Antibody Fv variants against a Saprospira copper-translocating P-type ATPase

The target is a copper-translocating P-type ATPase from Saprospira, possibly a single domain of it: MKKLVFKTSLQCANCQAKVQDELNAIPGLNWRLDLADADKKLYAEGDDIKAEKIIETIEDYGFDIELIDEE

The starting Fv, with its heavy (H:) and light (L:) chains each numbered sequentially: VH: QVQLVESGGGLVQPGGSLRLSCAASGLTLSKGNVNWVRQAPGKGLEWVSVIFRRGRTYYADSVKGRFTISRHNSKNTLYLEMNSLRPEDTAVYYCARENEEDGGIAVVWGQGTTVTVSS VL: DIQLTQSPSSLSASVGDRVTITCQASQDVKQWLNWYQQKPGKAPKLLIYDITILQTGVPSRFSASGSGTDFTFTISSLQPEDIATYYCQHLRSGTNPGWTFGGGTKVEIK

The predicted pose of the binder on its target:
């Protein structure tokens, strides 16, 4: 089980709606976005998930994202 | 005082090639997706191509295989290499850069450069 | 892929009139809808992004509303300088990330 934490510019539920279908399409990814956090952290976990694919998905649709922790 | 300035347009015969440039100032091109959009005389806007922040590229079907979008990060410049040009490629070509603002995507446009493909 | 159908294709109105333009998407745009003004010989100018957010410096007579697939752009009191063509745009996501534009609406003064 790999666990990743990202800082994002996804500021609201409408921001989440813009990217959620693409995130849900990533095989094996379980994710949640903490909109109450100042860093708008995206939490990701899965056995074969890759940070690069998550970053690509978010950045391709215009938002900032940075990996800040990896377990 | 953000500015995008296109250049490299001109008159070219069918089958010819051109390279368009879009120089940016007041913003860093690589921090947003950058697009080419064209407009034929008297017609609407047509999306041509995008280069994403991380360098992935996509093209409209009408130009796929003939046009190549690229970005030179240290020059802060976007390019469109156009090969095998056809009369229907005649248009004003704009570069347009996506800016994230307040959770939405605003767009900054250049003023355009004209490509004419004619015998 | 999302298609945008803009109506009408052209209109004429008097100074002071309320002008309404519609844009219908073939599927939910998920907040990814912008409106542009383009005057002859000029680049498109962004007026409204994210369906309803007025770009800085754009006069308050411009507004937009809508959700899902149905969108409306309004000029509350048409001015002579508003002669232009107006476009809706979707920044498409999913399997094809290309942009989609409506066909445009040409606005003229009577």
């Amino acid at each position: 089980m790999k666990k990743l934490v990202f800082k994002t510019s996804l500021q609201c539920a409408n921001c989440q709606a813009k990217v959620q279908d693409e995130l849900n399409a990533i095989p094996g990814l379980n994710w949640r976005l903490d909109l109450a956090d100042a860093d708008k952290k995206l939490y990701a976990e899965g056995d074969d998930i890759k940070a690069e694919k998550i970053i690509e998905t978010i950045e391709d649709y215009g938002f900032d994202i940075e990996l800040i922790d990896e377990e | 005082q953000v500015q995008l300035v296109e250049s490299g347009g001109g008159l070219v015969q069918p089958g010819g090639s051109l390279r368009l440039s879009c120089a940016a100032s007041g913003l860093t091109l690589s921090k947003g997706n950058v697009n080419w959009v064209r407009q034929a005389p008297g017609k609407g806007l047509e999306w041509v191509s995008v280069i994403f922040r991380r360098g992935r590229t996509y093209y409209a079907d009408s130009v796929k295989g003939r046009f190549t979008i690229s970005r030179h990060n240290s020059k802060n410049t976007l390019y469109l290499e156009m090969n095998s040009l056809r009369p229907e490629d005649t248009a004003v070509y704009y570069c347009a850069r996506e800016n994230e603002e307040d959770g939405g995507i605003a767009v900054v446009w250049g003023q355009g450069t004209t490509v004419t493909v004619s015998s | 892929d999302i298609q945008l159908t803009q109506s009408p294709s052209s209109l004429s109105a008097s100074v002071g009139d309320r002008v309404t333009i519609t844009c219908q998407a073939s599927q939910d745009v998920k907040q990814w809808l912008n409106w542009y003004q383009q005057k002859p010989g000029k680049a498109p100018k962004l007026l409204i992004y994210d369906i309803t957010i007025l770009q800085t410096g754009v006069p308050s007579r411009f507004s937009a509303s809508g959700s899902g697939t149905d969108f409306t752009f309004t000029i509350s009191s048409l001015q002579p300088e508003d002669i232009a063509t107006y476009y809706c745009q979707h920044l498409r996501s999913g399997t094809n990330p290309g942009w989609t534009f409506g066909g445009g609406t040409k606005v003229e003064i009577k």

All structures and binding outcomes here are computed predictions, not measurements.

The first variant combines H:p.Asn99Leu, L:p.Gln31Asp and L:p.Ser93Tyr. H:Asn99 has no steady target contact, L:Gln31 rests against target Asn14 and Lys18, and L:Ser93 grazes Glu22 and Tyr61. The modeled complex suggests tighter binding than the start, making this variant the incumbent. L:Tyr93 packs against target Tyr61, L:Asp31 stays against Lys18, and H:Leu99 remains out of contact. H:Arg53 also gains a salt bridge to target Glu59. Aromatic packing and an acid near the lysine may both help, though neither is tested alone.

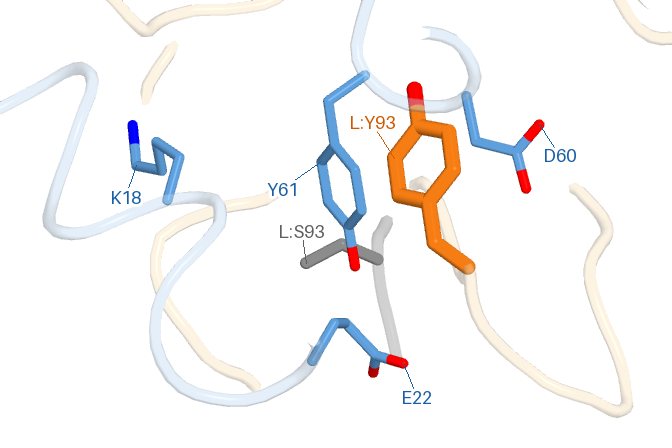
L:p.Ser93Tyr near target Lys18, Glu22, Asp60 and Tyr61, with the old side chain gray, the new one orange and target residues blue. These views use one predicted model apiece and draw its polar contacts as dashes; the text follows the consensus of the predictions, so the two can differ.

Next come H:p.Phe52Trp, H:p.Gly104Leu and L:p.Tyr93Gly. H:Phe52 in CDR-H2 lies against target Asp60, H:Gly104 in CDR-H3 brushes Asn14 and Lys18, and L:Tyr93 packs against Tyr61. Introduced into the incumbent, these mutations severely compromise predicted affinity. No reliable complex emerges, so there are no new contacts to inspect. Added bulk at the two heavy-chain sites may crowd the interface.

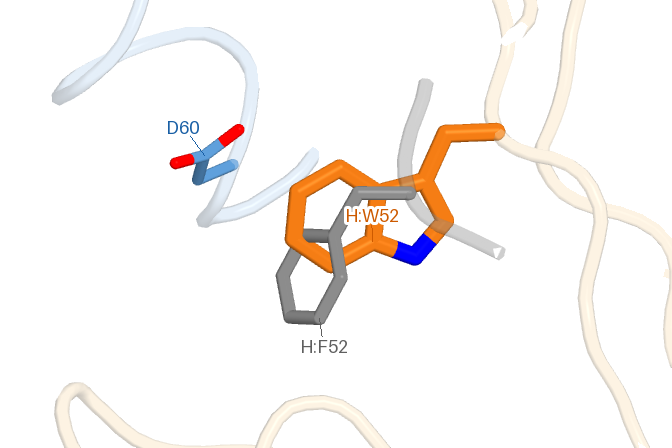
H:p.Phe52Trp beside target Asp60.

H:p.Gly103Asn and L:p.Tyr93Asp replace a CDR-H3 glycine whose backbone hydrogen-bonds to target Lys18 and the CDR-L3 ring against Tyr61. The takeaway is that predicted binding deteriorates, and the incumbent stays. H:Asn103 only skims target Gln11, Cys12, Cys15 and Lys18, without the hydrogen bond, while L:Asp93 bonds to Tyr61 through its backbone. H:Arg53 loses its bridge to target Glu59, and H:Glu100 ends up near the like-charged Asp64. A side chain at H:103 may disturb a loop shape that suits glycine.

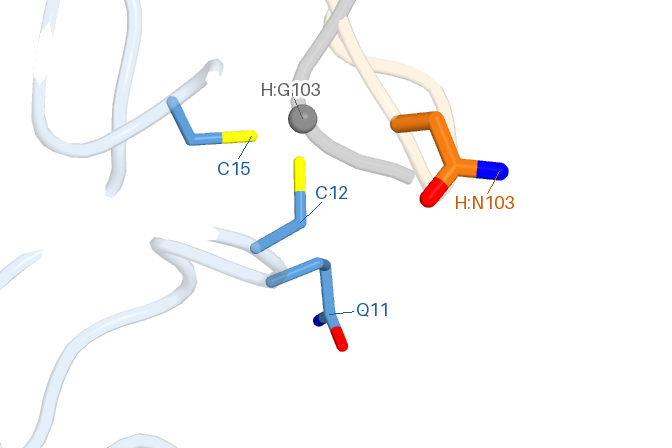
H:p.Gly103Asn near target Gln11, Cys12 and Cys15, with the old binder overlaid on the new pose.

L:p.Lys30Tyr and L:p.Asp50Tyr exchange two charges for aromatic rings. L:Lys30 forms a salt bridge with target Asp21, while L:Asp50 bridges to Lys18 and hydrogen-bonds to Asn14. The variant shows much poorer predicted binding than the incumbent and cannot be placed confidently on the target. Tyrosine can supply neither salt bridge, which suggests that this helix favors complementary charges.

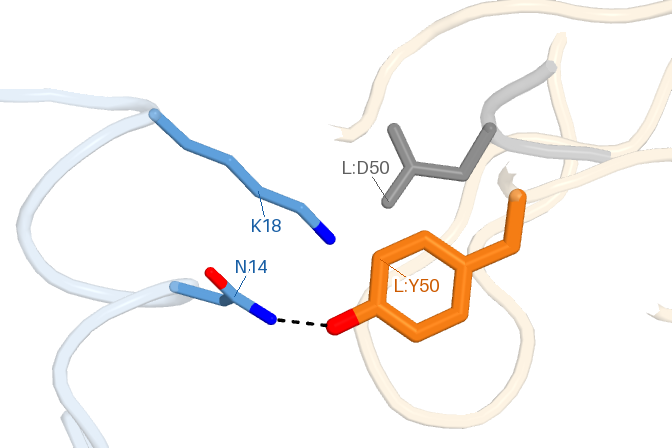
L:p.Asp50Tyr beside target Asn14 and Lys18.

Another variant carries H:p.Phe52Trp, H:p.Asp102Lys and H:p.Gly104Ser. H:Phe52 contacts target Asp60, the H:Asp102 backbone hydrogen-bonds to Asn14, and H:Gly104 lightly touches Asn14 and Lys18. The computed verdict is a large loss against the incumbent. The pose is uncertain. Reversing a charge near target Lys18 could be unfavorable, but this variant also shares the tryptophan and the loss of H:Gly104 with the second, so the cause is unresolved.

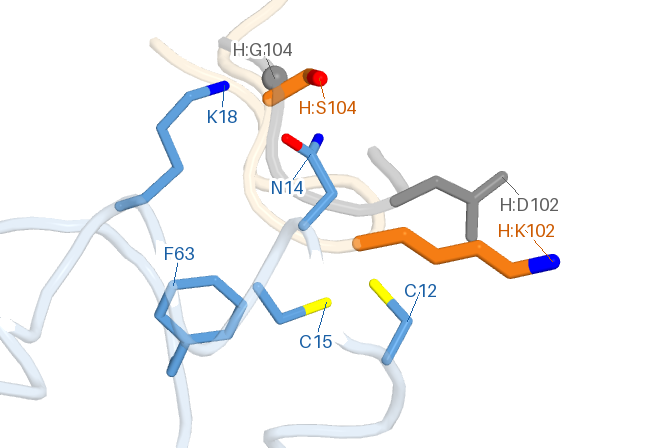
H:p.Asp102Lys and H:p.Gly104Ser near target Cys12, Asn14, Cys15, Lys18 and Phe63, overlaid on the earlier design's pose.

L:p.Trp32Leu and L:p.Gly94Leu alter CDR-L1 and CDR-L3. L:Trp32 packs against target Lys18 and Tyr61, whereas L:Gly94 hardly reaches Glu22. The model suggests that the pair tightens binding greatly, and it joins the incumbent. L:Leu32 keeps both contacts with less bulk, and L:Leu94 settles against target Asp21 and Glu22. L:Arg92 now packs against target Tyr61 as L:Tyr93 lets go. The leucines probably fit the helical surface better, since even charged residues offer carbon atoms to pack against.

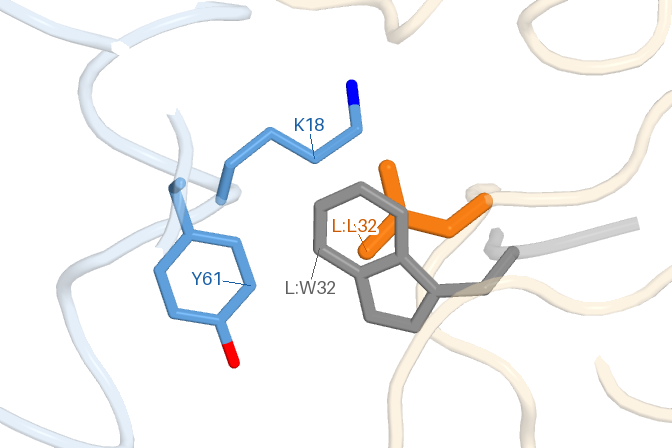
L:p.Trp32Leu beside target Lys18 and Tyr61.

H:p.Tyr58Glu, H:p.Gly104Glu and L:p.Thr52Ser follow. Of the old residues, only H:Gly104 has a contact to note, glancing off target Asn14 and Lys18. Together these mutations give a sharply compromised predicted affinity, and none is kept. H:Glu104 merely brushes target Lys18, with no salt bridge, and the other two sites stay out of contact. H:Asp102 and L:Asp50 both lose their hydrogen bonds to target Asn14, perhaps because the glutamate unsettles CDR-H3.

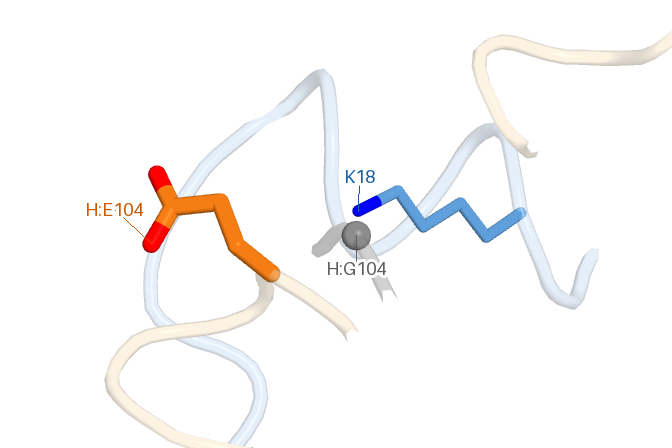
H:p.Gly104Glu beside target Lys18.

In CDR-L3, L:p.Tyr93Ser restores the starting serine alongside L:p.Thr95Asn. L:Tyr93 no longer has a steady contact, and L:Thr95 just reaches target Glu22. Here the modeled binding improves, giving a new incumbent. L:Ser93 grazes target Glu22 and Tyr61, L:Asn95 grazes Glu22, and L:Leu94 extends its packing to Ala25. The bond from H:Asp102 to target Asn14 is lost. Shedding an idle ring may let the neighboring leucine seat better, so the best residue at L:93 seems to depend on its surroundings.

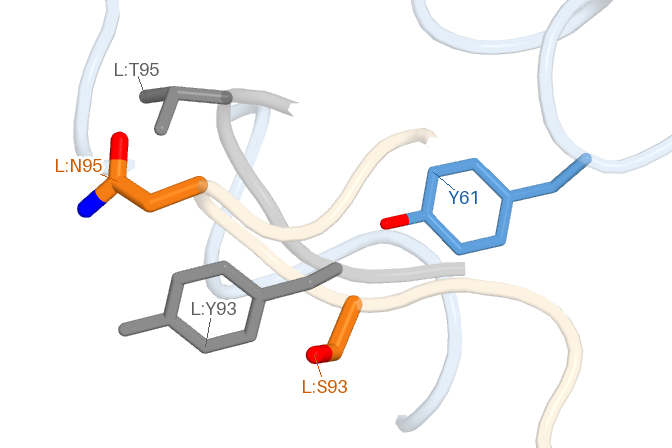
L:p.Tyr93Ser and L:p.Thr95Asn near target Tyr61.

H:p.Glu100Tyr and H:p.Gly104Glu both fall in CDR-H3, where H:Glu100 lies against the target loop at Gly62 and Phe63 and H:Gly104 skims Lys18. This variant shows far poorer predicted binding and is set aside. H:Tyr100 preserves both loop contacts, but H:Glu104 finds no steady partner and the backbone bond from H:Gly103 to target Lys18 disappears. Suspicion falls on the glutamate, which has now twice accompanied lost hydrogen bonds nearby.

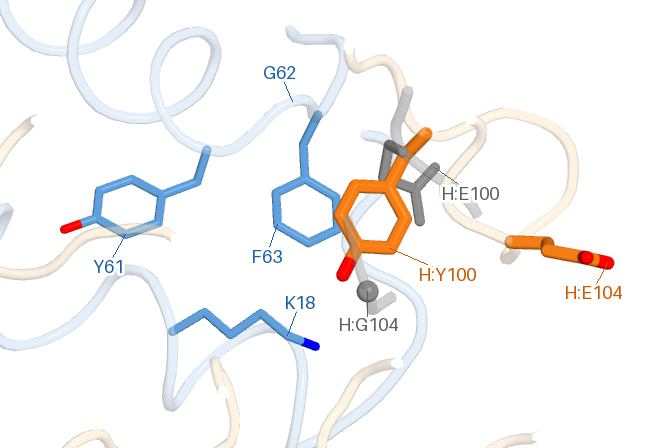
H:p.Glu100Tyr and H:p.Gly104Glu with target Lys18, Tyr61, Gly62 and Phe63.

H:p.Asn33Gln lengthens a CDR-H1 side chain that hydrogen-bonds to the backbone of target Asp60, and H:p.Ile105Thr replaces one that faintly touches Tyr61. The predicted verdict is a heavy loss relative to the incumbent. The binder shifts, leaving H:Gln33 against target Tyr61 and H:Thr105 barely reaching Lys18. H:Arg53 makes new contacts with target Asp60, but its bridge to Glu59 breaks, as does that from H:Arg56 to Glu56. Glutamine may be too long to reproduce the asparagine's bond.

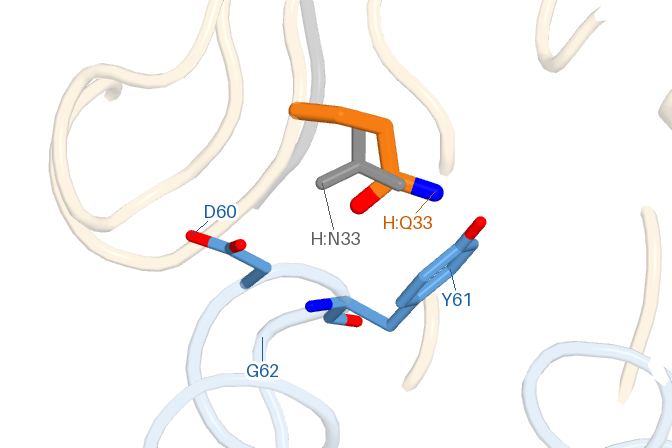
H:p.Asn33Gln near target Asp60, Tyr61 and Gly62, with the old binder overlaid on the new pose.

H:p.Asn33Tyr and H:p.Gly103Glu replace the residues that hydrogen-bond to the target's Asp60 backbone and to Lys18, respectively. Modeling suggests much looser binding than the incumbent's. With no trustworthy pose, the reason is only an inference: both sites may lack room for larger side chains, putting two anchors at risk at once.

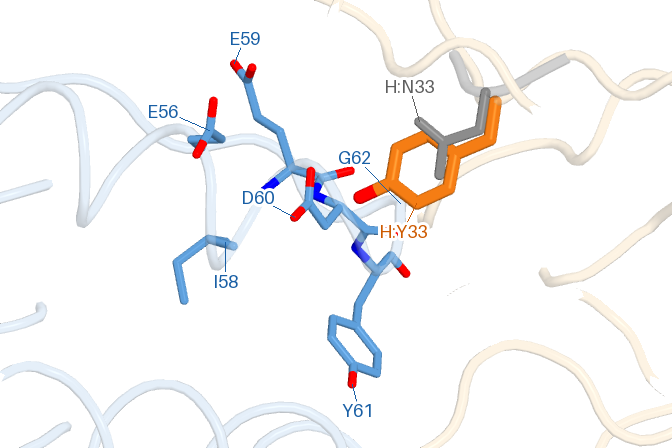
H:p.Asn33Tyr near target Glu56, Ile58, Glu59, Asp60, Tyr61 and Gly62, overlaid on the earlier design's pose.

The next set is H:p.Arg53Ser, H:p.Arg56Leu and L:p.Ser93Arg. H:Arg53 forms salt bridges with target Glu59 and Asp64, H:Arg56 with Glu56 and Asp60, and L:Ser93 lightly contacts Glu22 and Tyr61. Introducing them leaves predicted affinity badly compromised, and the incumbent stands. No convincing docking is found. Taking two positive charges away from the target's acidic patch is the likely cause, and an arginine on the light chain apparently cannot compensate.

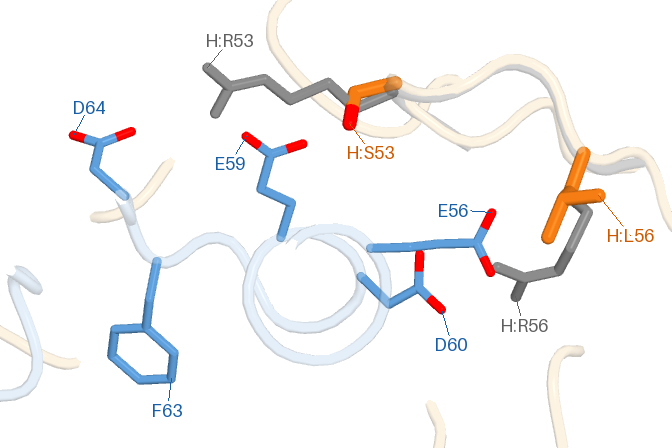
H:p.Arg53Ser and H:p.Arg56Leu near target Glu56, Glu59, Asp60, Phe63 and Asp64, overlaid on the earlier design's pose.

H:p.Asn33Tyr returns with H:p.Arg53Tyr and H:p.Arg54His. H:Asn33 bonds to the target's Asp60 backbone, H:Arg53 pairs with Glu59 and Asp64, and H:Arg54 pairs with Glu59 while leaning on Glu56. The takeaway is a steep drop in predicted binding, so the incumbent is retained. In a shifted pose, H:Tyr33 packs against target Tyr61, H:Tyr53 and H:His54 make backbone bonds to Asp60, and the histidine also hydrogen-bonds to Glu59. H:Arg56 trades target Glu56 for Glu22. These new contacts seem a poor substitute for the original charge pairs.

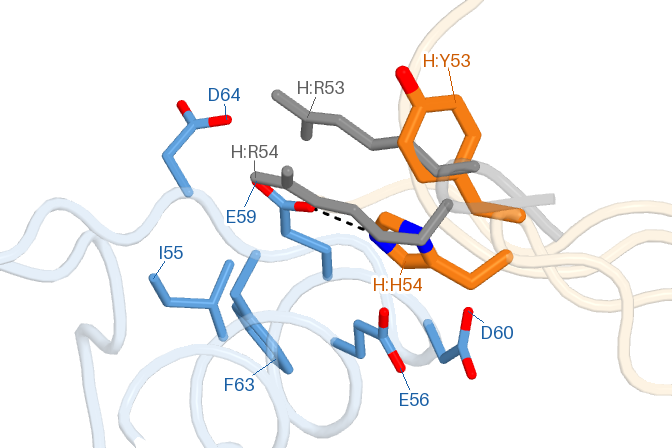
H:p.Arg54His and H:p.Arg53Tyr with target Ile55, Glu56, Glu59, Asp60, Phe63 and Asp64.

H:p.Arg53Lys is combined with H:p.Tyr58Glu and H:p.Glu100Tyr. H:Arg53 bridges to target Glu59 and Asp64, H:Tyr58 has no steady contact, and H:Glu100 rests against Gly62 and Phe63. The variant shows better predicted binding and becomes the incumbent. H:Lys53 keeps only the bridge to target Glu59, H:Tyr100 packs against Gly62, and H:Glu58 stays out of contact. The contacts do not explain the gain, though removing an acid near the target's acidic patch may help. H:Glu58 and H:Tyr100 each appeared earlier with H:Glu104, which strengthens the case against that residue.

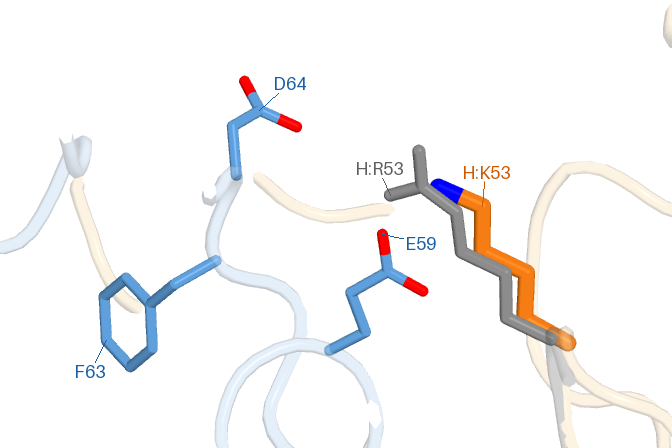
H:p.Arg53Lys with target Glu59, Phe63 and Asp64.

H:p.Lys53Tyr and H:p.Gly103Val replace the lysine paired with target Glu59 and the glycine bonded to Lys18. The computed verdict is a major loss, leaving the incumbent in place. No dependable pose results. Tyrosine forfeits the charge pair, and branched valine may restrict a backbone that needs glycine's freedom.

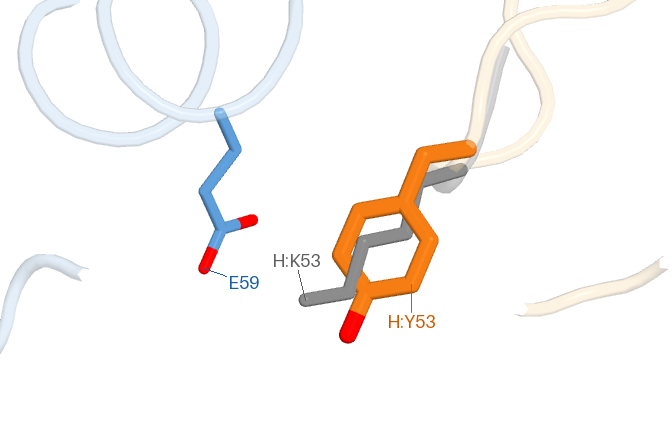
H:p.Lys53Tyr beside target Glu59.

H:p.Arg54Tyr, H:p.Gly103Asn and L:p.Arg92Gly span both chains. H:Arg54 contacts target Glu56 and bridges to Glu59, H:Gly103 bonds to Lys18, and L:Arg92 hydrogen-bonds to the Asp60 backbone while packing against Tyr61. The prediction is that binding loosens drastically compared with the incumbent. The complex is too uncertain to read, plausibly because three separate anchors are disturbed together.

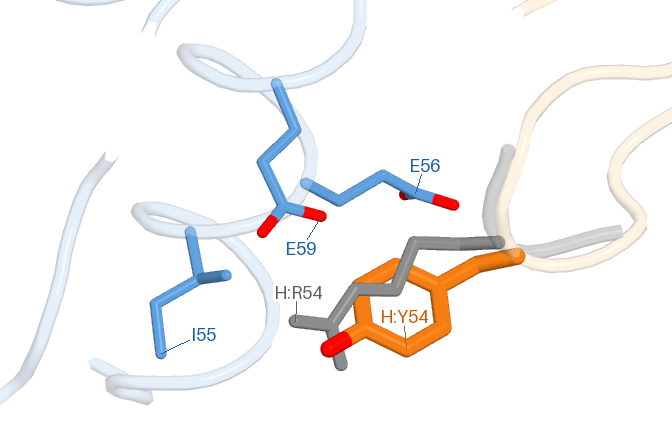
H:p.Arg54Tyr near target Ile55, Glu56 and Glu59, overlaid on the earlier design's pose.

L:p.Asp50Tyr, L:p.Arg92Trp and L:p.Leu94Tyr bring in three aromatic side chains. L:Asp50 pairs with target Lys18, L:Arg92 holds the Asp60 backbone and Tyr61, and L:Leu94 covers Asp21, Glu22 and Ala25. With these mutations, expected affinity is greatly compromised, and they are dropped. The model offers no credible placement. The rings probably cannot reproduce the salt bridge, the arginine's hydrogen bond or the leucine's fit.

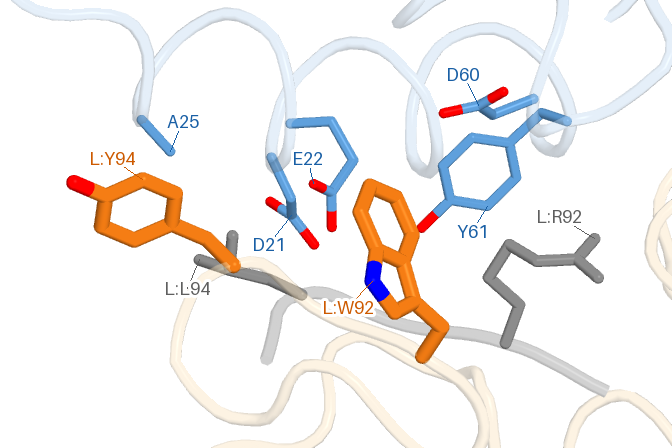
L:p.Leu94Tyr and L:p.Arg92Trp with target Asp21, Glu22, Ala25, Asp60 and Tyr61.

The best design overall is the fourteenth variant, which has a confidently modeled interface and is predicted to bind far better than the start. It carries H:p.Arg53Lys, H:p.Tyr58Glu, H:p.Asn99Leu, H:p.Glu100Tyr, L:p.Gln31Asp, L:p.Trp32Leu, L:p.Gly94Leu and L:p.Thr95Asn.

Its sequence is: VH: QVQLVESGGGLVQPGGSLRLSCAASGLTLSKGNVNWVRQAPGKGLEWVSVIFKRGRTEYADSVKGRFTISRHNSKNTLYLEMNSLRPEDTAVYYCARELYEDGGIAVVWGQGTTVTVSS VL: DIQLTQSPSSLSASVGDRVTITCQASQDVKDLLNWYQQKPGKAPKLLIYDITILQTGVPSRFSASGSGTDFTFTISSLQPEDIATYYCQHLRSLNNPGWTFGGGTKVEIK

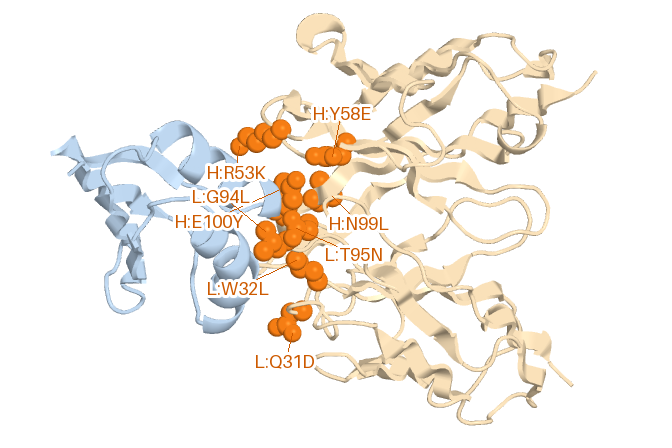
The whole final complex, with the target pale blue, the binder pale orange and side chains that differ from the start as orange spheres.

Although every variant changes several residues at once, the predictions consistently favor matching this target's charges. Its acidic Glu56, Glu59 and Asp60 are best met by positive side chains at H:53, H:54 and H:56, with lysine sufficient at H:53. On the other helix, target Lys18 pairs with the acidic L:Asp50, and Asp21 with the basic L:Lys30. The target's Asp60 backbone takes hydrogen bonds from the short H:Asn33 and from L:Arg92.

For packing, the predictions favor leucine at L:32 against target Lys18 and Tyr61, and at L:94 against Asp21, Glu22 and Ala25, with a small serine at L:93. H:Phe52 covers target Asp60, and H:Tyr100 suits the loop at Gly62. They disfavor trading salt bridges for neutral or aromatic residues, enlarging H:33 or H:52, and adding side chains to H:Gly103 or H:Gly104, where the CDR-H3 backbone runs close to target Lys18.